# Designing a nanobody against a cyanobacterial DUF6883 domain

A tyrosine sits on a loop near the start of our target, a DUF6883 domain-containing protein from Cyanophyceae, offering both an aromatic ring and a hydroxyl. Our binder is a 126-residue nanobody. Every structure and binding change here is computed by a model, and none is measured.

Target sequence: MKLPYGDQADVKQITDKLQTYSLSLTHPNGKHKARLFRAKLGITINNQDFLITKLREVAAHYKNFELTNSDQYGERYVAVFPMTTTVGTAQILSAWIIRPGETYPRLTSVYPIRN

Starting nanobody: EVQLLESGGGLVQAGDSLRLSCAASGRTFSSLAMGWFRQAPGKEREFVAAIMSVGDSTYYADSVKGRFTISRDNAKNTVYLQMNSLKPEDTAIYYCAALVPKGGKRVDEEEDYDYWGQGTQVTVSS

Predicted starting complex, target first:
């Protein structure tokens, strides 16, 4: 399925999530994801626009999202997509939430997974 | 760009039912989230119900849950509010509103709605 309201994914919210967590080499829990992005794809905070652009495209157009959970905090969706850079290719898991009554998705997690 | 016209209001007795209709014209109706708001005399306008543009998700104010049902018919460009077990406290002008989905917007937030109808009076007597 497509991500509901995927074309309304907020670029500021995505950027903040990447900078403070998924691409932060100093965050206690996010640093492992940041190291994987650097090692597998050469993606860091310094070139994050490539990942932001890809995430917005996936949110708007990707057809293989799965609704994984629905509770009082919202509906959660996951998509796995391939990404290729000059460094390599990896499968990327992206997790999203649509909070009750909101008309846009929020990125909750993103990281490269094993082949 | 979008014009909204409510109908179905009137005078009823407590315990009765009414169905409000809101016909939309202009932009593609199926892409709009739709809501109902109401304003009682001397009070601020308050959220009643909303239906999302994607999926079947509906949201209700606590005061109407279990009594009111919002629905939409995209083929007729119409949103409905079925009001059951009406109470004198439900007396208000009821407004239909449309929201163009956008990052940051919520369907229960009056300020996030882009288009408004003129309202229809509902009066519930005891």
């Amino acid at each position: 399925m497509k991500l509901p309201y995927g074309d309304q994914a907020d670029v500021k919210q995505i950027t903040d999530k990447l900078q403070t967590y998924s691409l932060s080499l100093t965050h206690p829990n996010g640093k492992h994801k940041a190291r994987l992005f650097r090692a597998k794809l050469g993606i860091t905070i310094n070139n994050q626009d490539f990942l932001i652009t890809k995430l917005r495209e996936v949110a708007a157009h990707y057809k293989n999202f799965e609704l994984t959970n629905s509770d009082q905090y919202g509906e959660r969706y996951v998509a796995v997509f391939p990404m290729t850079t000059t460094v390599g290719t990896a499968q990327i898991l992206s997790a999203w939430i649509i909070r009750p009554g909101e008309t846009y998705p929020r990125l909750t997690s993103v990281y490269p997974i094993r082949n | 760009e979008v014009q909204l016209l409510e109908s179905g209001g009137g005078l009823v007795q407590a315990g009765d039912s009414l169905r409000l209709s809101c016909a939309a014209s202009g932009r593609t109706f199926s892409s709009l989230a739709m809501g109902w708001f109401r304003q009682a005399p001397g009070k601020e306008r308050e959220f009643v119900a909303a239906i999302m543009s994607v999926g079947d998700s509906t949201y209700y104010a606590d005061s109407v849950k279990g009594r009111f049902t919002i629905s939409r018919d995209n083929a007729k460009n119409t949103v409905y509010l079925q009001m059951n077990s009406l109470k004198p406290e439900d007396t208000a002008i009821y407004y239909c509103a449309a929201l163009v989905p956008k990052g940051g917007k919520r369907v229960d937030e009056e300020e996030d709605y882009d288009y408004w109808g003129q309202g229809t009076q509902v009066t519930v007597s005891s």

Residues are numbered sequentially along each chain, without an antibody numbering scheme. The nanobody's CDR2 loop meets target Pro4, Tyr5, Pro100 and Gly101, while CDR3 reaches Tyr5, Gln8 and the target loop from Pro100 to Tyr104. Each step mutates the working design, meaning the best nanobody so far, and is judged against it.

## CDR3 and neighbouring CDR2

Problem: Weaker or stronger: the predicted binding with p.Gly104Gln in CDR3?

Solution: Much stronger. The glycine only grazes target Tyr104. Glutamine lies against that ring and target Asp10, and hydrogen-bonds to the aspartate. Binder Lys102 loses a backbone hydrogen bond to target Thr103, but filling this space with a long polar side chain apparently outweighs that. This becomes the working design.

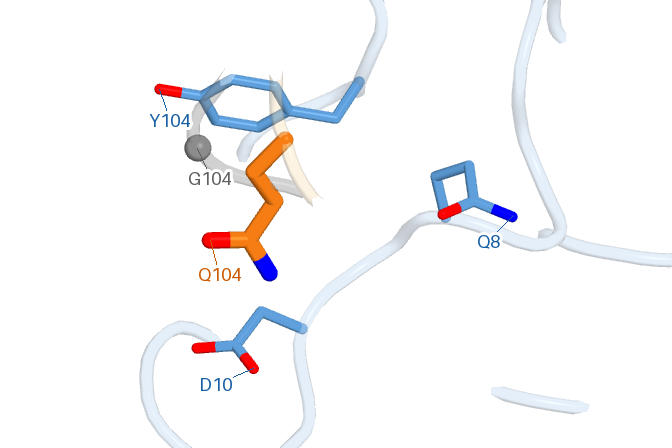
Binder p.Gly104Gln beside target Gln8, Asp10 and Tyr104, with the old side chain gray, the new one orange and target residues blue. Dashes in these pictures mark polar contacts in a single prediction; some don't hold up in repeat predictions, and the text doesn't count them.

Problem: In which direction does p.Gly103Tyr+p.Arg106Leu, both in CDR3, push predicted binding?

Solution: Sharply downward. In the working design, the backbone of binder Gly103 bonds to target Gln8, and binder Arg106 forms a salt bridge with target Glu102. The model cannot place the variant reliably. Added bulk or lost charge could be responsible, and we discard the pair.

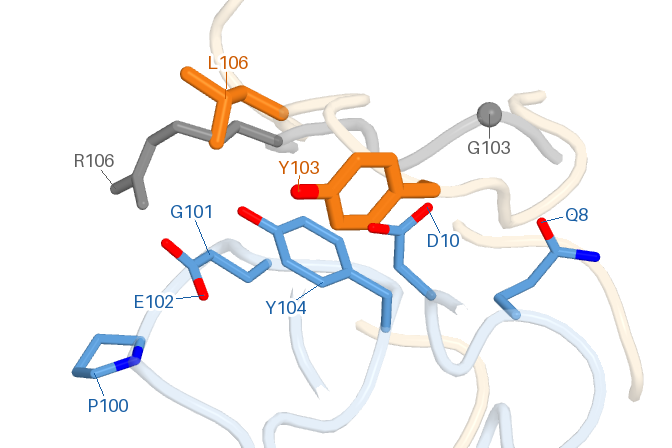
Binder p.Gly103Tyr+p.Arg106Leu with target Gln8, Asp10, Glu102 and Tyr104.

Problem: Say we engineer p.Tyr59Arg+p.Pro101Tyr into CDR2 and CDR3. Do we expect a gain, a loss, or no real change?

Solution: A large loss. Binder Tyr59 covers target Pro100 and Gly101, while binder Pro101 rests against target Tyr5 and Thr103. With both rings replaced, no credible pose emerges, and we cannot divide the blame.

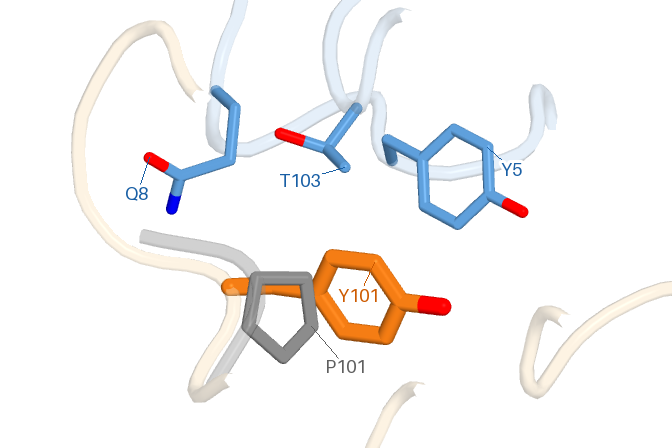
The binder's p.Pro101Tyr mutation near target Tyr5, Gln8 and Thr103.

Problem: Is modelled binding weaker or stronger with p.Tyr59Asn+p.Val107Leu, in CDR2 and CDR3?

Solution: Much weaker. Binder Tyr59 and Val107 both touch target Gly101, the valine also bonding to it backbone to backbone. Shrinking one side chain while lengthening the other may spoil that close fit, though the variant's pose is too uncertain to tell.

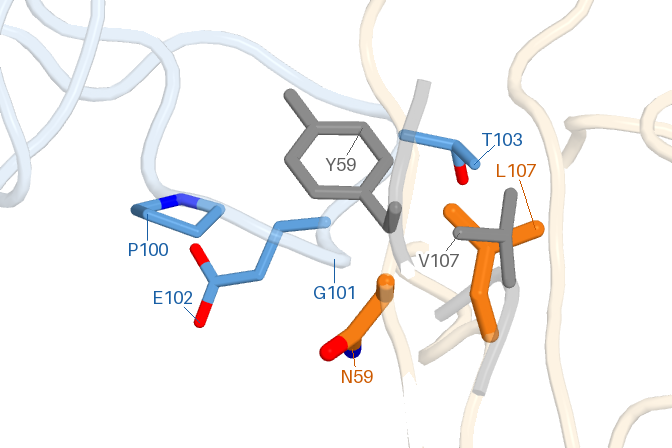
Binder p.Tyr59Asn+p.Val107Leu beside the target stretch from Pro100 to Thr103.

Problem: Which way does p.Pro101Lys in CDR3 move predicted binding?

Solution: Steeply downward, with no dependable pose. Proline restrains the loop's backbone and presents a compact nonpolar surface to target Tyr5 and Thr103. A flexible, charged lysine probably serves neither purpose.

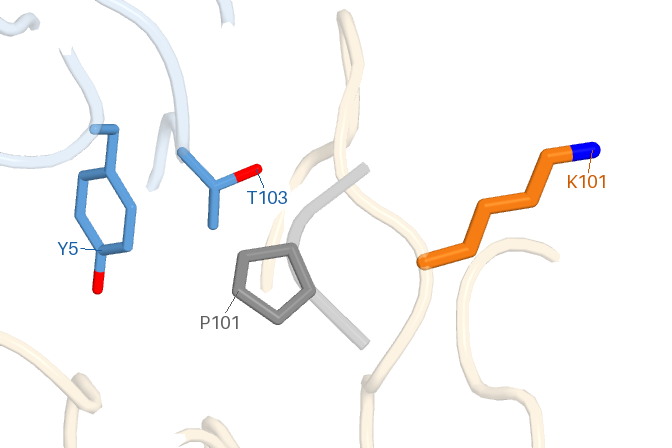
Binder p.Pro101Lys laid onto the earlier design's pose, with target Tyr5 and Thr103.

Problem: Say we put p.Arg106Thr into CDR3. Is the prediction a gain, a loss, or no real change?

Solution: A large loss. Arginine reaches target Glu102 and pairs with its charge, whereas threonine touches only target Gly101. A short, neutral side chain seems poorly suited to this acidic spot.

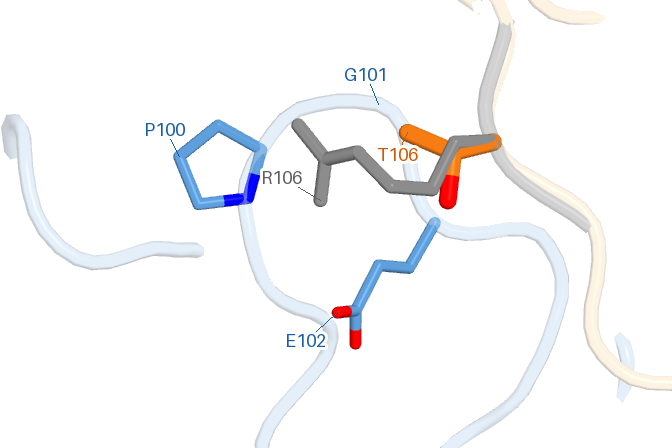
Binder p.Arg106Thr with target Pro100, Gly101 and Glu102.

Problem: Weaker or stronger: the computed binding with p.Gly103Asp in CDR3?

Solution: Weaker. The glycine's backbone hydrogen bond to target Gln8 disappears, and aspartate only brushes that residue. Glycine allows backbone shapes that other residues resist, so this turn may need its freedom.

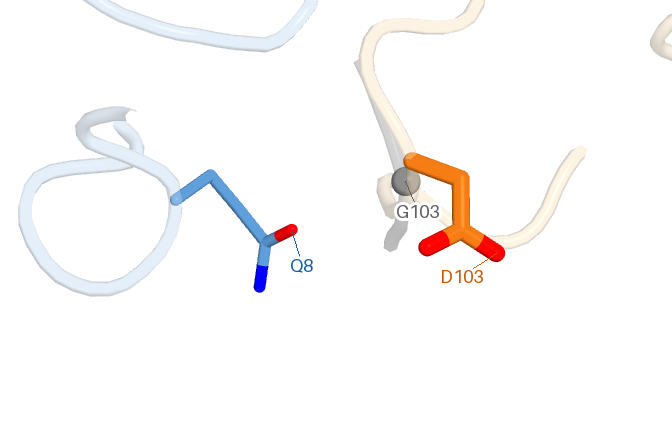
Binder p.Gly103Asp beside target Gln8.

Problem: In which direction does p.Leu99Asn+p.Arg106Lys, both in CDR3, push expected binding?

Solution: Far downward. Binder Leu99 has only a faint contact with target Thr103, and binder Arg106 pairs with target Glu102. The variant yields no trustworthy pose, so contacts cannot explain the drop, and this step alone cannot separate the mutations.

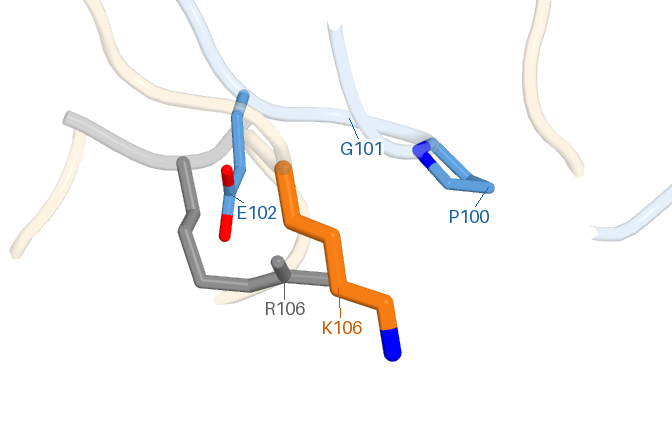
The binder's p.Arg106Lys mutation laid onto the earlier design's pose, with target Pro100, Gly101 and Glu102.

## Along the target's Tyr5 and Glu102 loops

Problem: Say we build p.Ser53Trp into CDR2. Does the model predict a gain, a loss, or no real change?

Solution: A large loss. Serine hydrogen-bonds to target Tyr5 through both backbone and side chain. Tryptophan removes the hydroxyl and adds a large ring system, probably too much for the space, and the model finds no convincing pose.

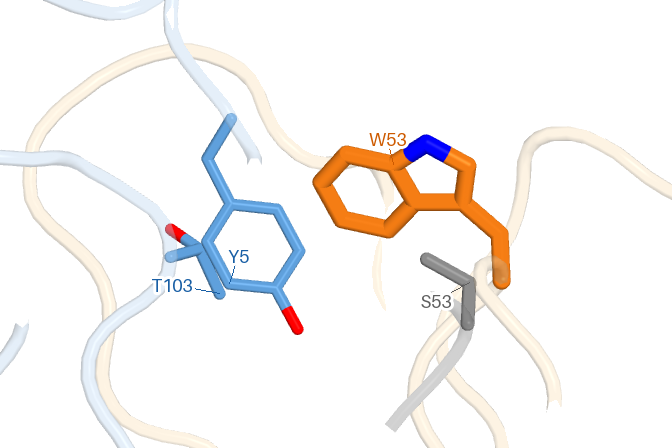
Binder p.Ser53Trp with target Tyr5 and Thr103.

Problem: Is predicted binding weaker or stronger with p.Pro101Tyr alone?

Solution: Weaker. Tyrosine keeps the proline's contacts with target Tyr5 and Thr103 and adds a backbone hydrogen bond to target Gln8. Binder Lys105 gains contact with Thr103, and binder Gln104 switches its hydrogen bond from target Asp10 to the Gln8 backbone. However, binder Ser53 loses its bonds to Tyr5, suggesting that the larger ring unsettles its neighbours.

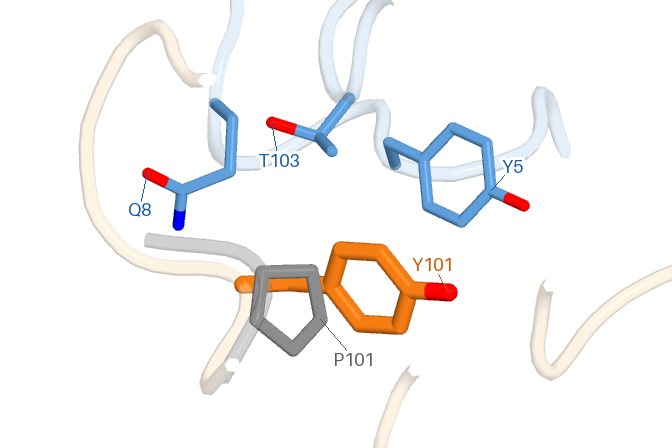
Binder p.Pro101Tyr among target Tyr5, Gln8 and Thr103.

Problem: In which direction does p.Arg106Lys alone push modelled binding?

Solution: Nowhere; it stays about level, and we keep arginine. Lysine lies along target Gly101 and Glu102 without the salt bridge, while binder Tyr59 gains a hydrogen bond to the Gly101 backbone. Given threonine's result, length and positive charge may matter more than that particular bridge. Suspicion for the earlier paired loss shifts to p.Leu99Asn, or to the combination.

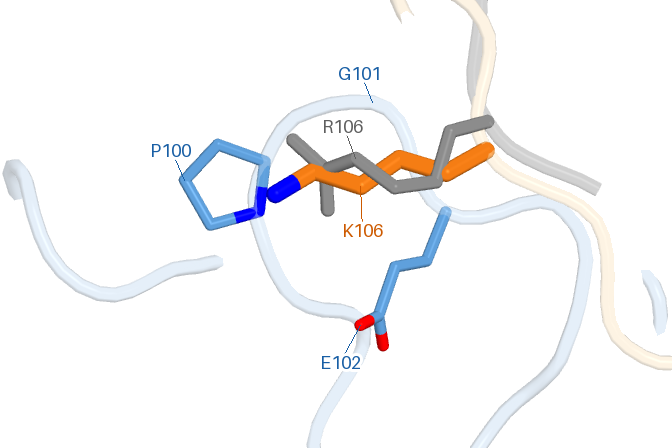
Binder p.Arg106Lys beside target Pro100, Gly101 and Glu102.

Problem: Say we engineer p.Ser53Leu into CDR2. Should we expect a gain, a loss, or no real change?

Solution: A loss. Leucine touches target Tyr5 but gives up serine's hydrogen bonds. Next door, binder Val54 loses its hold on Tyr5, and binder Arg106 no longer lies against target Glu102. Together with tryptophan, this suggests the position needs something small and polar.

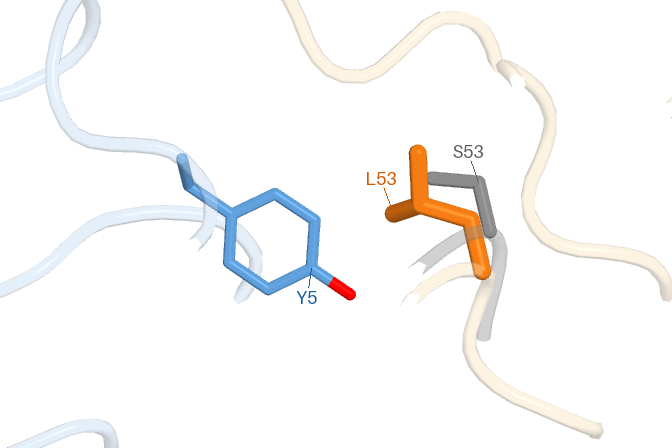
Binder p.Ser53Leu next to target Tyr5.

## CDR1 and CDR2

Problem: Weaker or stronger: the predicted binding with p.Ala33Ile in CDR1?

Solution: Stronger. Alanine makes no lasting contact, while isoleucine reaches target Tyr5 and Thr103, probably filling a gap. Binder Leu99 and Lys105 also settle against Thr103 as binder Pro101 leaves it. Binder Gln104 trades its hydrogen bond to target Asp10 for one to the target's Gln8 backbone, and binder Arg106 eases away from target Glu102. We carry this mutation forward.

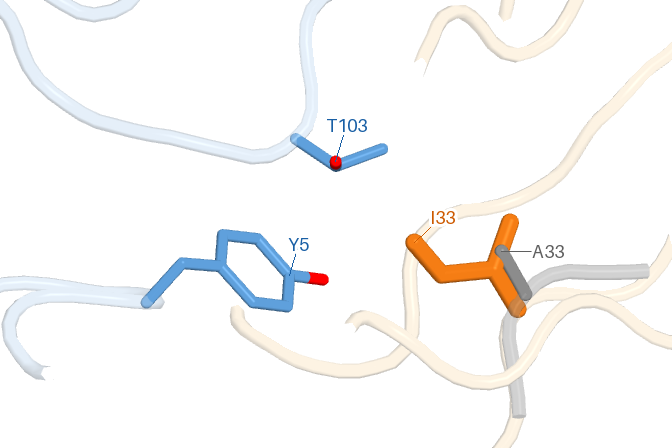
Binder p.Ala33Ile with target Tyr5 and Thr103.

Problem: Which way does p.Met52Phe+p.Val54Ile, both in CDR2, push computed binding?

Solution: Upward. Methionine touches only target Tyr5, whereas phenylalanine also reaches target Gly101 and Thr103, spanning both target loops. Isoleucine keeps valine's contacts with target Pro4 and Tyr5, including the backbone hydrogen bond. Fuller nonpolar packing is a plausible cause, but neither mutation is tested alone. Both join the working design.

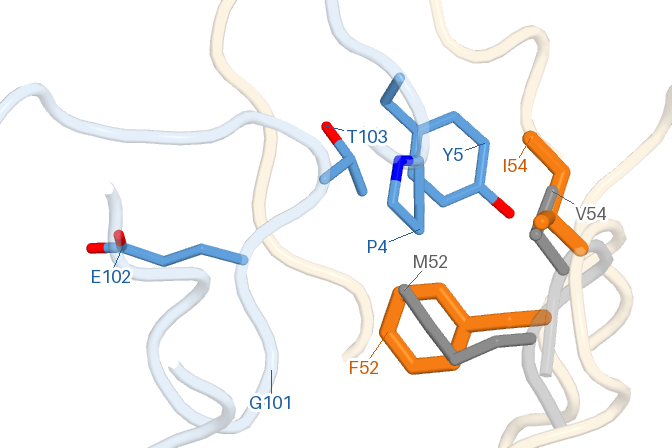
Binder p.Met52Phe+p.Val54Ile with target Pro4, Tyr5, Gly101 and Thr103.

## Across the three CDRs

Problem: Say we introduce p.Ile54Ser+p.Gln104Arg into CDR2 and CDR3. Is a gain, a loss, or no real change predicted?

Solution: A loss. Arginine stays against target Asp10 and Tyr104 and forms a salt bridge with Asp10, but lacks glutamine's bond to the target's Gln8 backbone. Serine abandons target Pro4 and scarcely reaches Tyr5, while binder Phe52 slips off target Thr103. Lost packing may outweigh the new bridge, though the pairing leaves arginine's own effect unknown.

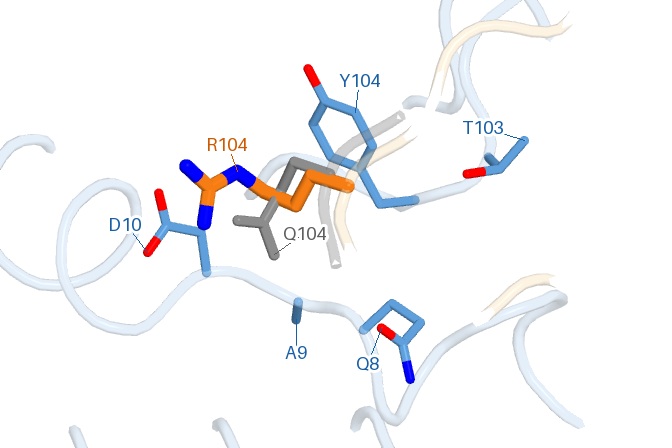
The binder's p.Gln104Arg mutation near target Gln8, Asp10 and Tyr104.

Problem: Is modelled binding weaker or stronger with p.Gly103Tyr alone?

Solution: Weaker. Tyrosine keeps the backbone bond to target Gln8, and binder Lys102 regains its bond to target Thr103. But the new ring takes over target Asp10 and Tyr104, and binder Gln104 loses those contacts and its bond to Gln8. The side chains seem to compete for one surface. Like aspartate, tyrosine suggests this position is best left bare.

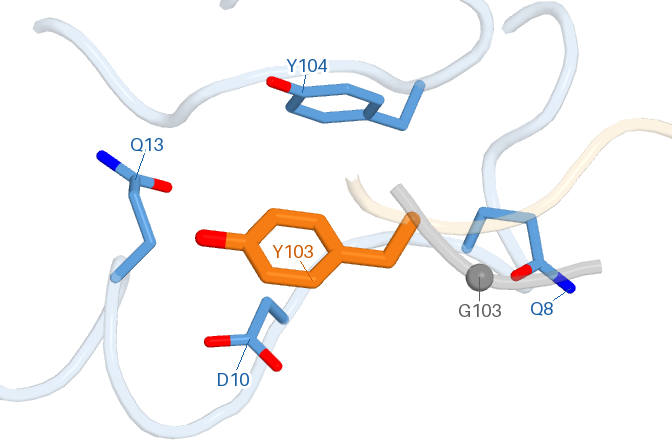
Binder p.Gly103Tyr with target Gln8, Asp10, Gln13 and Tyr104.

Problem: In which direction does p.Ile33Asn in CDR1 push predicted binding?

Solution: Sharply downward. Asparagine hydrogen-bonds to target Tyr5 but loses isoleucine's packing against Tyr5 and Thr103. Binder Leu99 and Lys105 also come away from target Thr103. A polar contact appears to be a poor substitute for nonpolar bulk here.

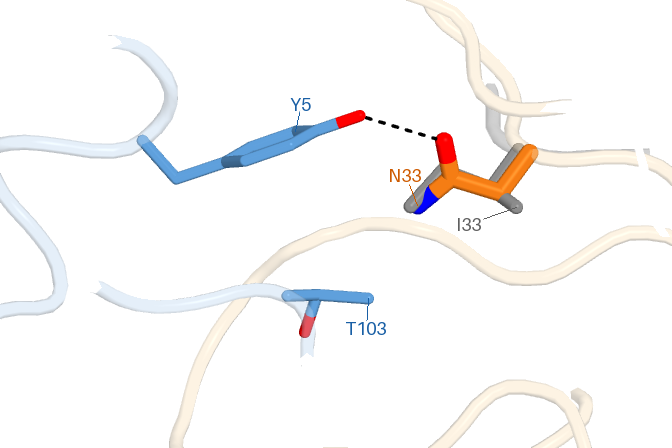
Binder p.Ile33Asn beside target Tyr5 and Thr103.

Problem: Say we engineer p.Tyr59Ala into CDR2. Do we expect a gain, a loss, or no real change?

Solution: A loss. Alanine cannot reach target Pro100 and Gly101, which the tyrosine covers, and binder Phe52 loses contact with target Thr103. The ring probably both covers this turn and supports its neighbour, consistent with the losses in both pairs that replace it.

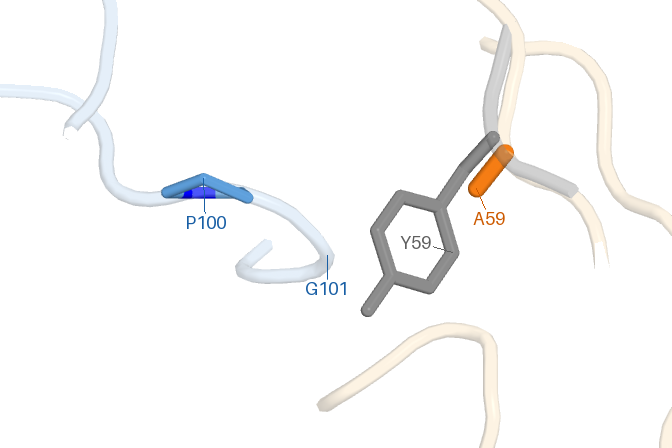
Binder p.Tyr59Ala with target Pro100 and Gly101.

## The whole interface

The best design carries p.Ala33Ile+p.Met52Phe+p.Val54Ile+p.Gly104Gln. It is predicted to bind much better than the starting nanobody, and its interface is modelled with confidence.

Final nanobody: EVQLLESGGGLVQAGDSLRLSCAASGRTFSSLIMGWFRQAPGKEREFVAAIFSIGDSTYYADSVKGRFTISRDNAKNTVYLQMNSLKPEDTAIYYCAALVPKGQKRVDEEEDYDYWGQGTQVTVSS

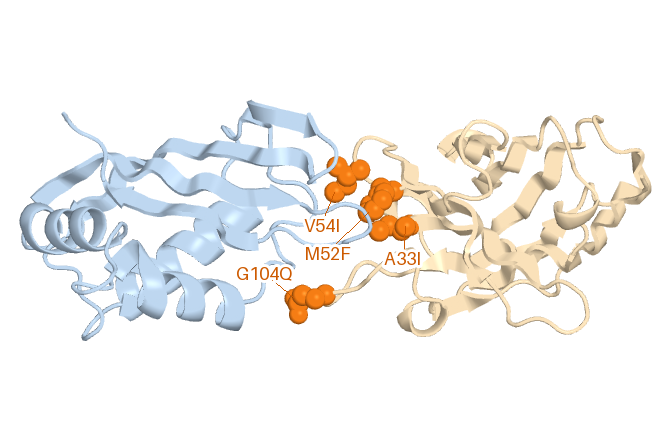
The final complex, with the target pale blue, the binder pale orange and the side chains that differ from the start as orange spheres.

The predictions favor nonpolar packing around target Tyr5 and Thr103. Binder Ile33 and Phe52 touch both, supported by Leu99 at Thr103, Pro101 at Tyr5, and Ile54 at target Pro4 and Tyr5. Within that patch, binder position 53 does best with a small serine that hydrogen-bonds to Tyr5.

Along the target's Pro100 to Thr103 stretch, they favor a ring at binder position 59 and a long, positively charged residue at 106, with binder Lys105 and Val107 supplying backbone hydrogen bonds. Near target Gln8, Asp10 and Tyr104, they favor glycine at binder position 103 followed by glutamine at 104.

They disfavor bulk at binder position 53, side chains at 103, replacing the proline at 101, a polar residue at 33, and short residues at 59 or 106. They also caution against valuing a new hydrogen bond or salt bridge without checking which existing contacts are lost.